# Fitting a nanobody to a uL30 family ribosomal protein

The target is a uL30 family ribosomal protein from Candidatus Parvarchaeota, or possibly one domain of it. The binder is a nanobody of 112 residues. The structures and binding effects described here all come from computation rather than measurement, and they may be mistaken.

Target sequence: MEKICAVRIRSIIRANASVRRAVVALNLKKQNNCVILDKNPAIIGLLRQSEGVVTYGELNKETAAKLIGRALKQRGKKVEDLNAFIDSFFEGNAKLQDIGLKNLFRMHPPRGGFGRKGKSVPFKAGGSIGYRKEKINELLNRMM

Starting design: EVQLVESGGGLVQAGGSLRLSCVASGISFENSVIAWYRQPPGNERDWVATIFGSSPKYADSVKGRFTVSRDNAKNTLYLQMNSLEPEDTATYYCWDLRFQIWGQGTLVTVSS

Computed backbone of the complex, before any changes:
Amino acid sequence: MEKICAVRIRSIIRANASVRRAVVALNLKKQNNCVILDKNPAIIGLLRQSEGVVTYGELNKETAAKLIGRALKQRGKKVEDLNAFIDSFFEGNAKLQDIGLKNLFRMHPPRGGFGRKGKSVPFKAGGSIGYRKEKINELLNRMM
Amino acid sequence: EVQLVESGGGLVQAGGSLRLSCVASGISFENSVIAWYRQPPGNERDWVATIFGSSPKYADSVKGRFTVSRDNAKNTLYLQMNSLEPEDTATYYCWDLRFQIWGQGTLVTVSS
Repeated sequence: MEKICAVRIRSIIRANASVRRAVVALNLKKQNNCVILDKNPAIIGLLRQSEGVVTYGELNKETAAKLIGRALKQRGKKVEDLNAFIDSFFEGNAKLQDIGLKNLFRMHPPRGGFGRKGKSVPFKAGGSIGYRKEKINELLNRMM
Repeated sequence: EVQLVESGGGLVQAGGSLRLSCVASGISFENSVIAWYRQPPGNERDWVATIFGSSPKYADSVKGRFTVSRDNAKNTLYLQMNSLEPEDTATYYCWDLRFQIWGQGTLVTVSS
């Protein structure tokens, strides 16, 4: 099962109501917060609706392990076998709740900043917002 | 504590109908993304339907047969399943995006 990670990277103060509702539904009320999502058409619809303030892409297992491991450490939690949990999580057989985590990952601003054209331009045009495919993993690693 | 409780599953003949319910506690369904998933015996979990506000979306395999709706006053999500087929046999789960939690599931069996 494919997983998506989404990060809110811009302010929503000047965003319209439709964008604000999508951001709230995705649990991205704070800038630099990240969530892990199942890849399905409804979730993609919300991400497209919020792409002016959110960037997202396909999360790989290595990055997921780093995100989840970091969150566990921050909360003083431990998992007997993190790799086994990650495998089950990607299969849809395990949930973050099972290891005492919520679907909310607070991140730092990325080391090295965002794309050359800043945060108001789509990733595919050399900026930062919207769909970035597997490049979301590189960004997340710089935000840890 | 956030909990989701599914109900309404059972045995039904092919071509029949069934209505599933998911009651939530500890969260408000208003402004939430809530979904139905199903896990056929011996298979992985499949997405069935999602609702956000009054905007439902459906997997291709259930379009035209299944209808998702919600009642915010009762904090309840519904799945109306019509024209059921043996391939719809599965444990059906309610799911919340924000907390990424599942209910315990309700078994639907569709016999020939």

Residues are numbered sequentially along each chain, not by an antibody scheme.

The starting design meets the target with its framework as well as its binding loops, the CDRs. Val33 in CDR1 and Thr50, Phe52 and Lys57 in CDR2 rest on target helices around Ala25, Ala42 and Leu46. In CDR3, Leu97 sits against the target's Leu26, Leu37 and Ile43, while Arg98, Gln100 and Ile101 reach the target's Asn27, Asn103 and Gln97, respectively. The framework adds contacts through Tyr37, Arg45, Trp47 and Trp102.

Variant 1. If the binder acquires Q100D in CDR3, the complex is predicted to be far more stable. The glutamine hydrogen bonds to the backbone of target Ile36 and lies against target Asn103, and the aspartate keeps only the latter contact. The binder also loses its hydrogen bond to target Asn40 and its contacts with target Ile43 and Gln97, so the contacts do not explain the gain. A negative charge may suit a stretch of the target that carries Lys95 and Lys102, although no salt bridge appears. Q100D is carried forward.

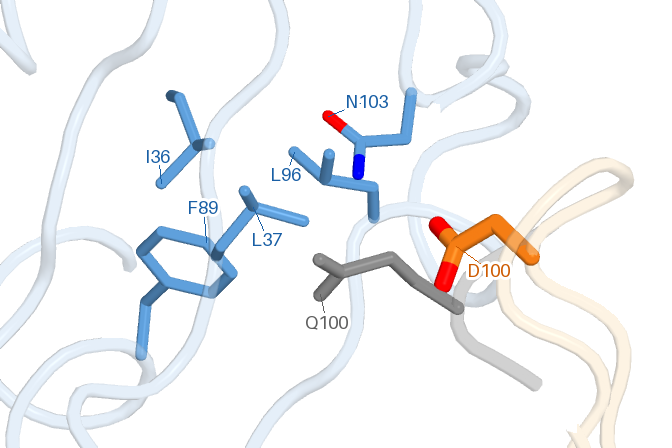
Q100D, with the old side chain in gray, the new one in orange, and target residues including Ile36, Leu96 and Asn103 in blue. Each close-up shows one of several predicted models, with close polar atoms joined by dashes; the text counts only contacts that most of the models share.

Variant 2. S55Q in CDR2 leaves the binder's predicted hold about the same as in the best design so far. Neither serine nor the longer glutamine keeps a steady contact with the target, which probably explains the indifference. Ser55 stays.

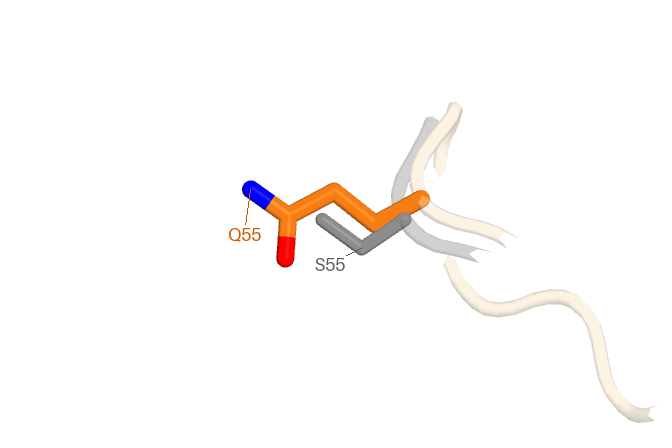
S55Q, with no target residue near enough to be drawn.

Variant 3. With T50E in CDR2 and L97Y in CDR3, the complex is expected to form far less readily. Beforehand, Thr50 touches target Ala42, and Leu97 nestles against target Leu26 and Leu37. Afterward, the binder cannot be placed reliably. A charge and a bulky ring could each disturb these nonpolar contacts, but their effects cannot be separated. Both are dropped.

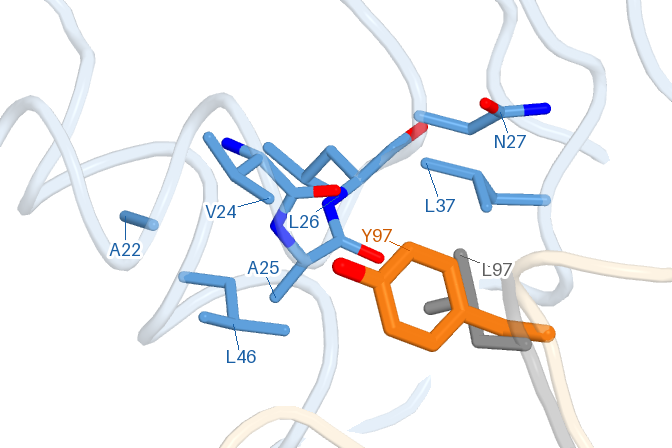
L97Y laid onto the earlier design's pose, near target Ala25, Leu26, Leu37 and Leu46.

Variant 4. Relative to the best design so far, S32R in CDR1 is predicted to bind about the same. Neither side chain engages the target consistently. Elsewhere, binder Arg98 stops resting against target Asn27 and comes near the similarly charged target Lys29, with no evident net effect. The replacement is not kept.

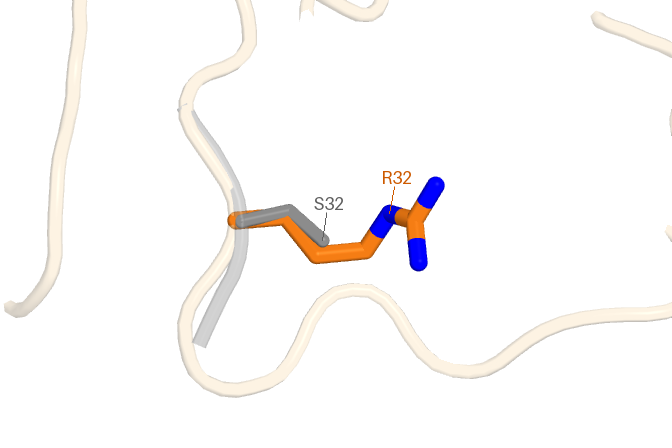
S32R, with no target residue within drawing range.

Variant 5. The L97F variant is set against the best design so far, and its computed binding is far inferior. Leucine fits against target Leu26 and Leu37, whereas phenylalanine yields no trustworthy arrangement of the complex. Both are hydrophobic, which suggests that this patch also cares about size and shape. Leu97 stays.

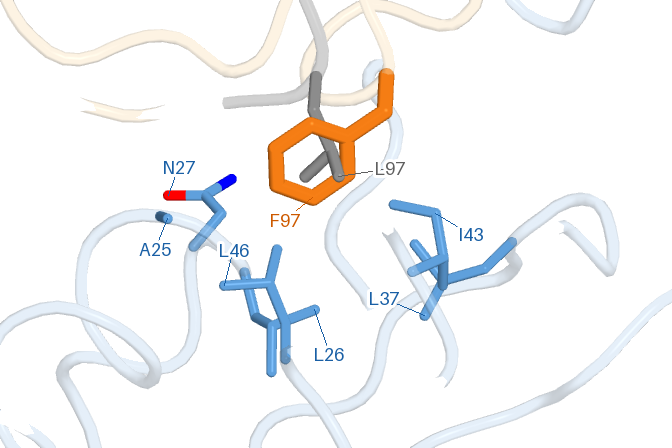
L97F among target residues including Leu26, Leu37, Ile43 and Leu46.

Variant 6. For D100S, the model expects binding to fall sharply. Serine lies against target Asn103 just as aspartate does, so the contacts offer no explanation. The loss of negative charge is a plausible cause, and Asp100 is retained.

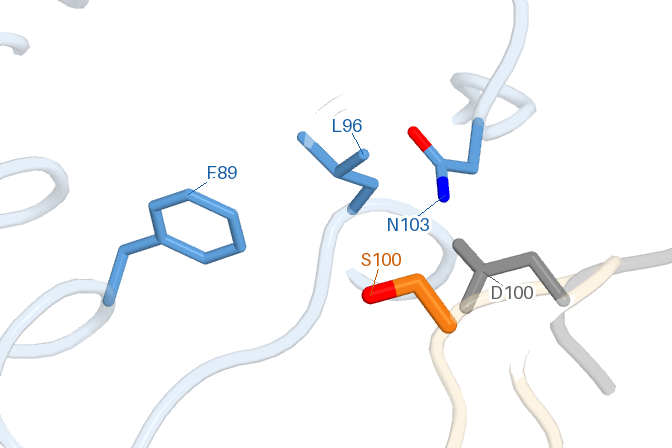
D100S beside target Phe89, Leu96 and Asn103.

Variant 7. If the binder takes on F52E in CDR2 together with L97F, the modelled complex is far less stable. Phe52 spans target Arg21, Ala25 and Leu46, but glutamate reaches only Leu46. Phe97 keeps the leucine's partners, adds target Ala25 and Ile43, and makes a backbone hydrogen bond to target Asn103. The framework gains contacts with target Met1 and Asn40 but loses packing at Glu91 and Gly92. New contacts evidently need not mean a better design. Since L97F also does badly alone, the share due to F52E is unknown. Neither is kept.

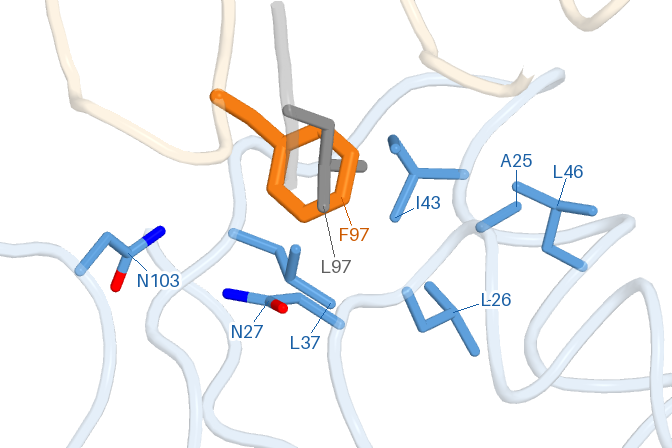
L97F with target residues including Ala25, Leu26, Leu37, Ile43 and Asn103.

Variant 8. V33Y in CDR1, paired with L97D, leaves the predicted hold far looser. Val33 and Leu97 normally cover target Leu46, Leu26 and Leu37, but this binder adopts a different pose. Tyr33 meets target Gln74, Arg106 and His108, while Asp97 forms a salt bridge with target Arg70 and a hydrogen bond with Gln74. These polar contacts apparently cannot make up for the original hydrophobic fit, and the pair is discarded.

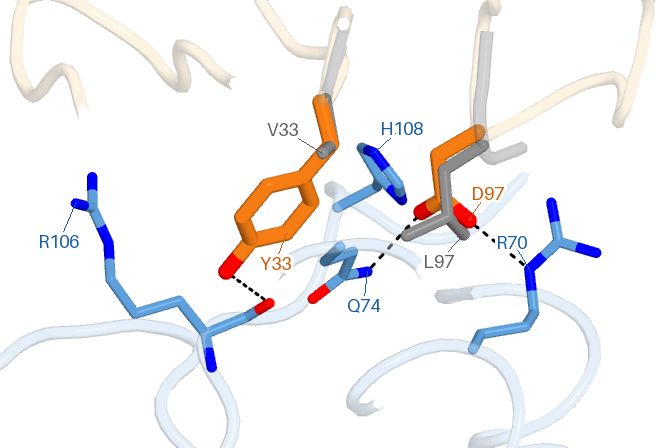
L97D and V33Y, with the old binder laid onto the new pose, near target Arg70, Gln74, Arg106 and His108.

Variant 9. With R98N in CDR3, the complex is expected to form less readily. The backbone hydrogen bond to target Asn27 survives, but the shorter asparagine no longer leans on that residue. Arginine's long side chain probably supplies useful packing, and it stays.

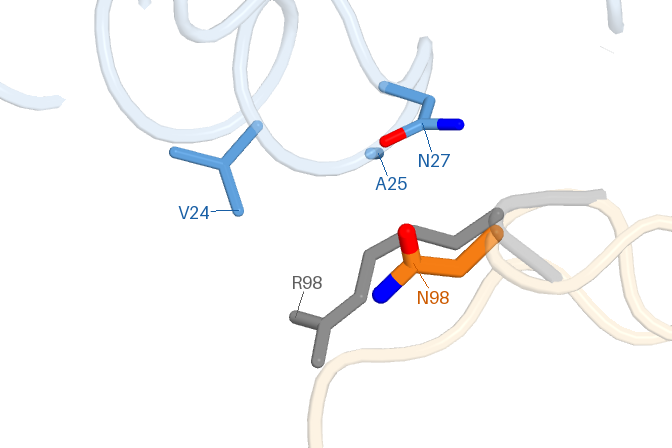
R98N next to target Val24, Ala25 and Asn27.

Variant 10. Compared with the best design so far, D100G is predicted to bind far worse. Aspartate rests on target Asn103, while glycine only grazes it and target Gln97. Binder Tyr37 regains its hydrogen bond to target Asn40, but the lost charge and packing, or a floppier loop, may outweigh that. Asp100 remains.

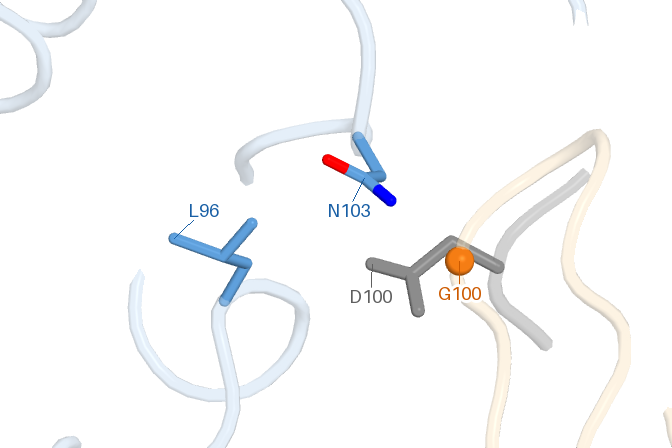
D100G near target Leu96 and Asn103.

Variant 11. Set against the best design so far, the L97R variant shows far inferior computed binding. The fit against target Leu26 and Leu37 gives way to a complex with no dependable pose. A long, charged side chain is probably a poor partner for these oily residues, and it is not adopted.

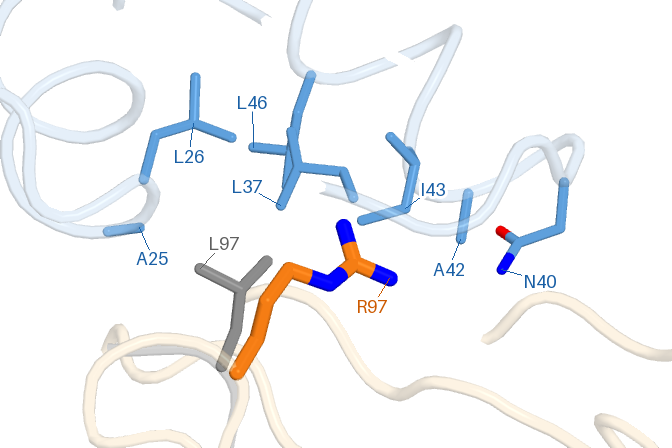
L97R laid onto the earlier design's pose, among target residues including Leu26, Leu37, Ile43 and Leu46.

Variant 12. For N31D in CDR1 combined with D100S, the model expects binding to fall. Position 31 only brushes target Arg21 and Ala25 in either form, and Ser100 still meets target Asn103. The drop is milder than for D100S alone, perhaps because the new aspartate restores the binder's overall charge, though the contacts show no reason. Neither is carried forward.

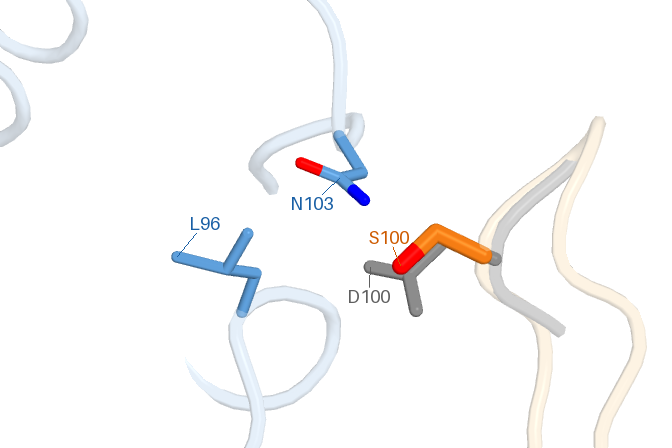
D100S with target Leu96 and Asn103.

Variant 13. Should the binder acquire F52I, the complex is predicted to be far less stable. Isoleucine keeps target Leu46 and picks up Ala42, but lets go of Arg21 and Ala25. The broad aromatic ring seems to bridge these helical stretches in a way the smaller, branched side chain cannot. Phe52 stays.

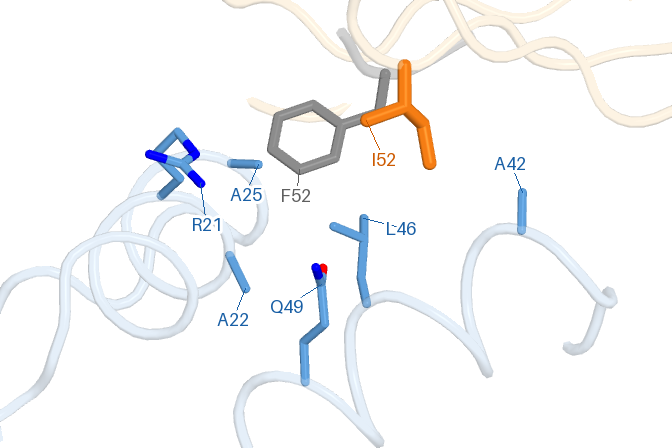
F52I facing target residues including Arg21, Ala25, Ala42 and Leu46.

Variant 14. D100R leaves the modelled hold far looser than in the best design so far. Where aspartate sits against target Asn103, arginine leaves the binder without a convincing placement. This fits a preference for negative charge here, although the extra bulk could also matter. The replacement is dropped.

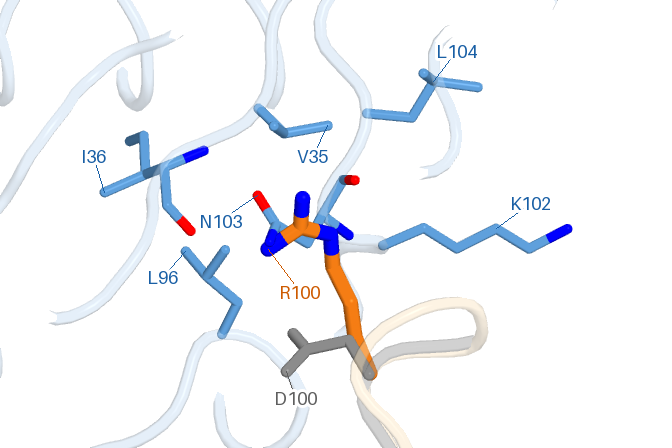
D100R laid onto the earlier design's pose, near target Ile36, Leu96, Lys102 and Asn103.

Variant 15. With F52Y and D100G together, the complex is expected to form far less readily. Tyr52 still covers target Ala25 and Leu46, and trades packing on target Arg21 for a hydrogen bond to its backbone. Gly100 hardly reaches target Asn103, and binder Tyr37 switches its hydrogen bond from target Asp38 to Asn40. D100G is very costly alone, so this says little about tyrosine. Both are set aside.

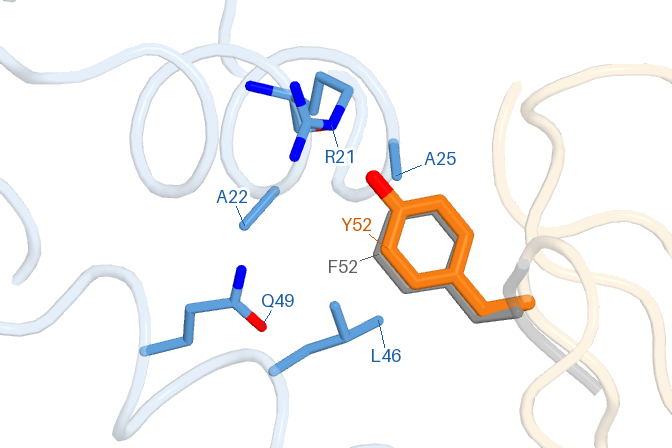
F52Y beside target residues including Arg21, Ala25 and Leu46.

Variant 16. Relative to the best design so far, G53L in CDR2 is predicted to bind better. Glycine and leucine both merely skim target Arg21, so the contacts do not account for the improvement. Leucine may restrict the loop's flexibility next to binder Phe52. G53L is carried forward alongside Q100D.

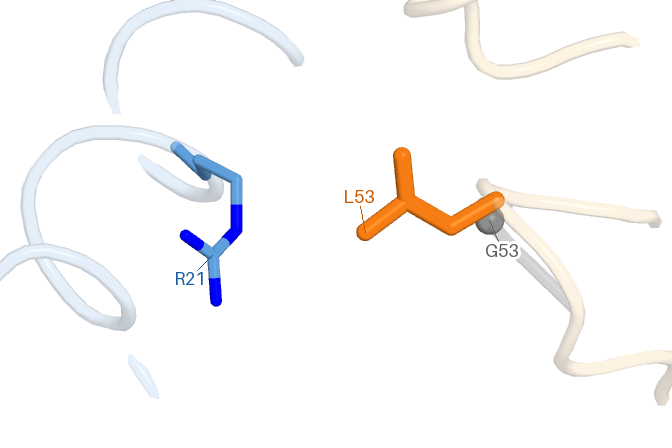
G53L near target Arg21.

Variant 17. The L97I variant is compared with the best design so far, now carrying Leu53, and its computed binding is far inferior. Isoleucine touches target Leu26 and Leu37 just as leucine does, leaving no lost contact to blame. It branches closer to the backbone, which may spoil a close fit. Leu97 is retained.

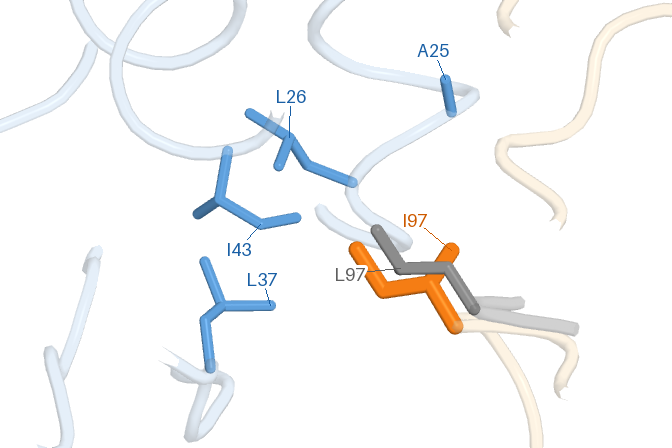
L97I against target Ala25, Leu26, Leu37 and Ile43.

Variant 18. For P56L and K57W, both in CDR2, the model expects binding to rise. Position 56 has no lasting target contact before or after. Lys57 touches only target Ala42, whereas tryptophan also covers Pro41, and binder Phe52 gains target Ala22. A broad ring plausibly suits this nonpolar start of a helix, but removing proline may also reshape the loop, so the credit belongs to the pair. Both are kept.

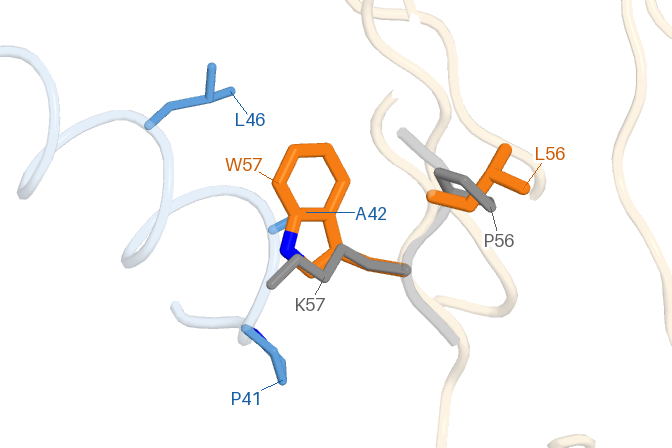
K57W and P56L, with target Pro41, Ala42 and Leu46.

The best design overall combines G53L, P56L, K57W and Q100D. It is predicted to bind far better than the starting design, and its interface is modelled with confidence.

Final design: EVQLVESGGGLVQAGGSLRLSCVASGISFENSVIAWYRQPPGNERDWVATIFLSSLWYADSVKGRFTVSRDNAKNTLYLQMNSLEPEDTATYYCWDLRFDIWGQGTLVTVSS

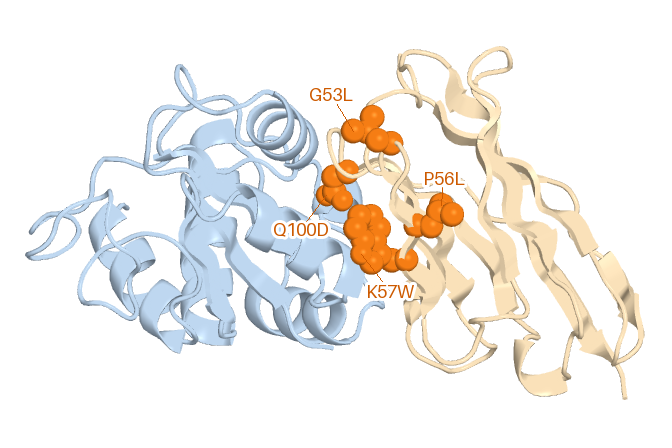
The whole final complex, with the target in pale blue, the binder in pale orange, and the side chains changed by G53L, P56L, K57W and Q100D as orange spheres.

So what does this target want from a binder? The predictions favor a closely fitted hydrophobic center, with binder Leu97 against target Leu26 and Leu37, and the aromatic Phe52 across target Arg21, Ala22, Ala25 and Leu46. In CDR3 they also favor aspartate at 100, beside target Asn103, and the long arginine at 98, against target Asn27. In CDR2 they favor Leu53 and the pairing of Leu56 with Trp57, whose ring covers target Pro41 and Ala42. The binder's framework residues Tyr37, Arg45, Trp47 and Trp102 remain part of the interface, though no variant tests them.

The same predictions argue against aromatic, charged or differently branched side chains at binder position 97, against isoleucine at 52, and against trading Asp100 for glutamine, serine, glycine or arginine. Longer polar side chains at 32 and 55, which have no steady hold on the target, appear to offer little.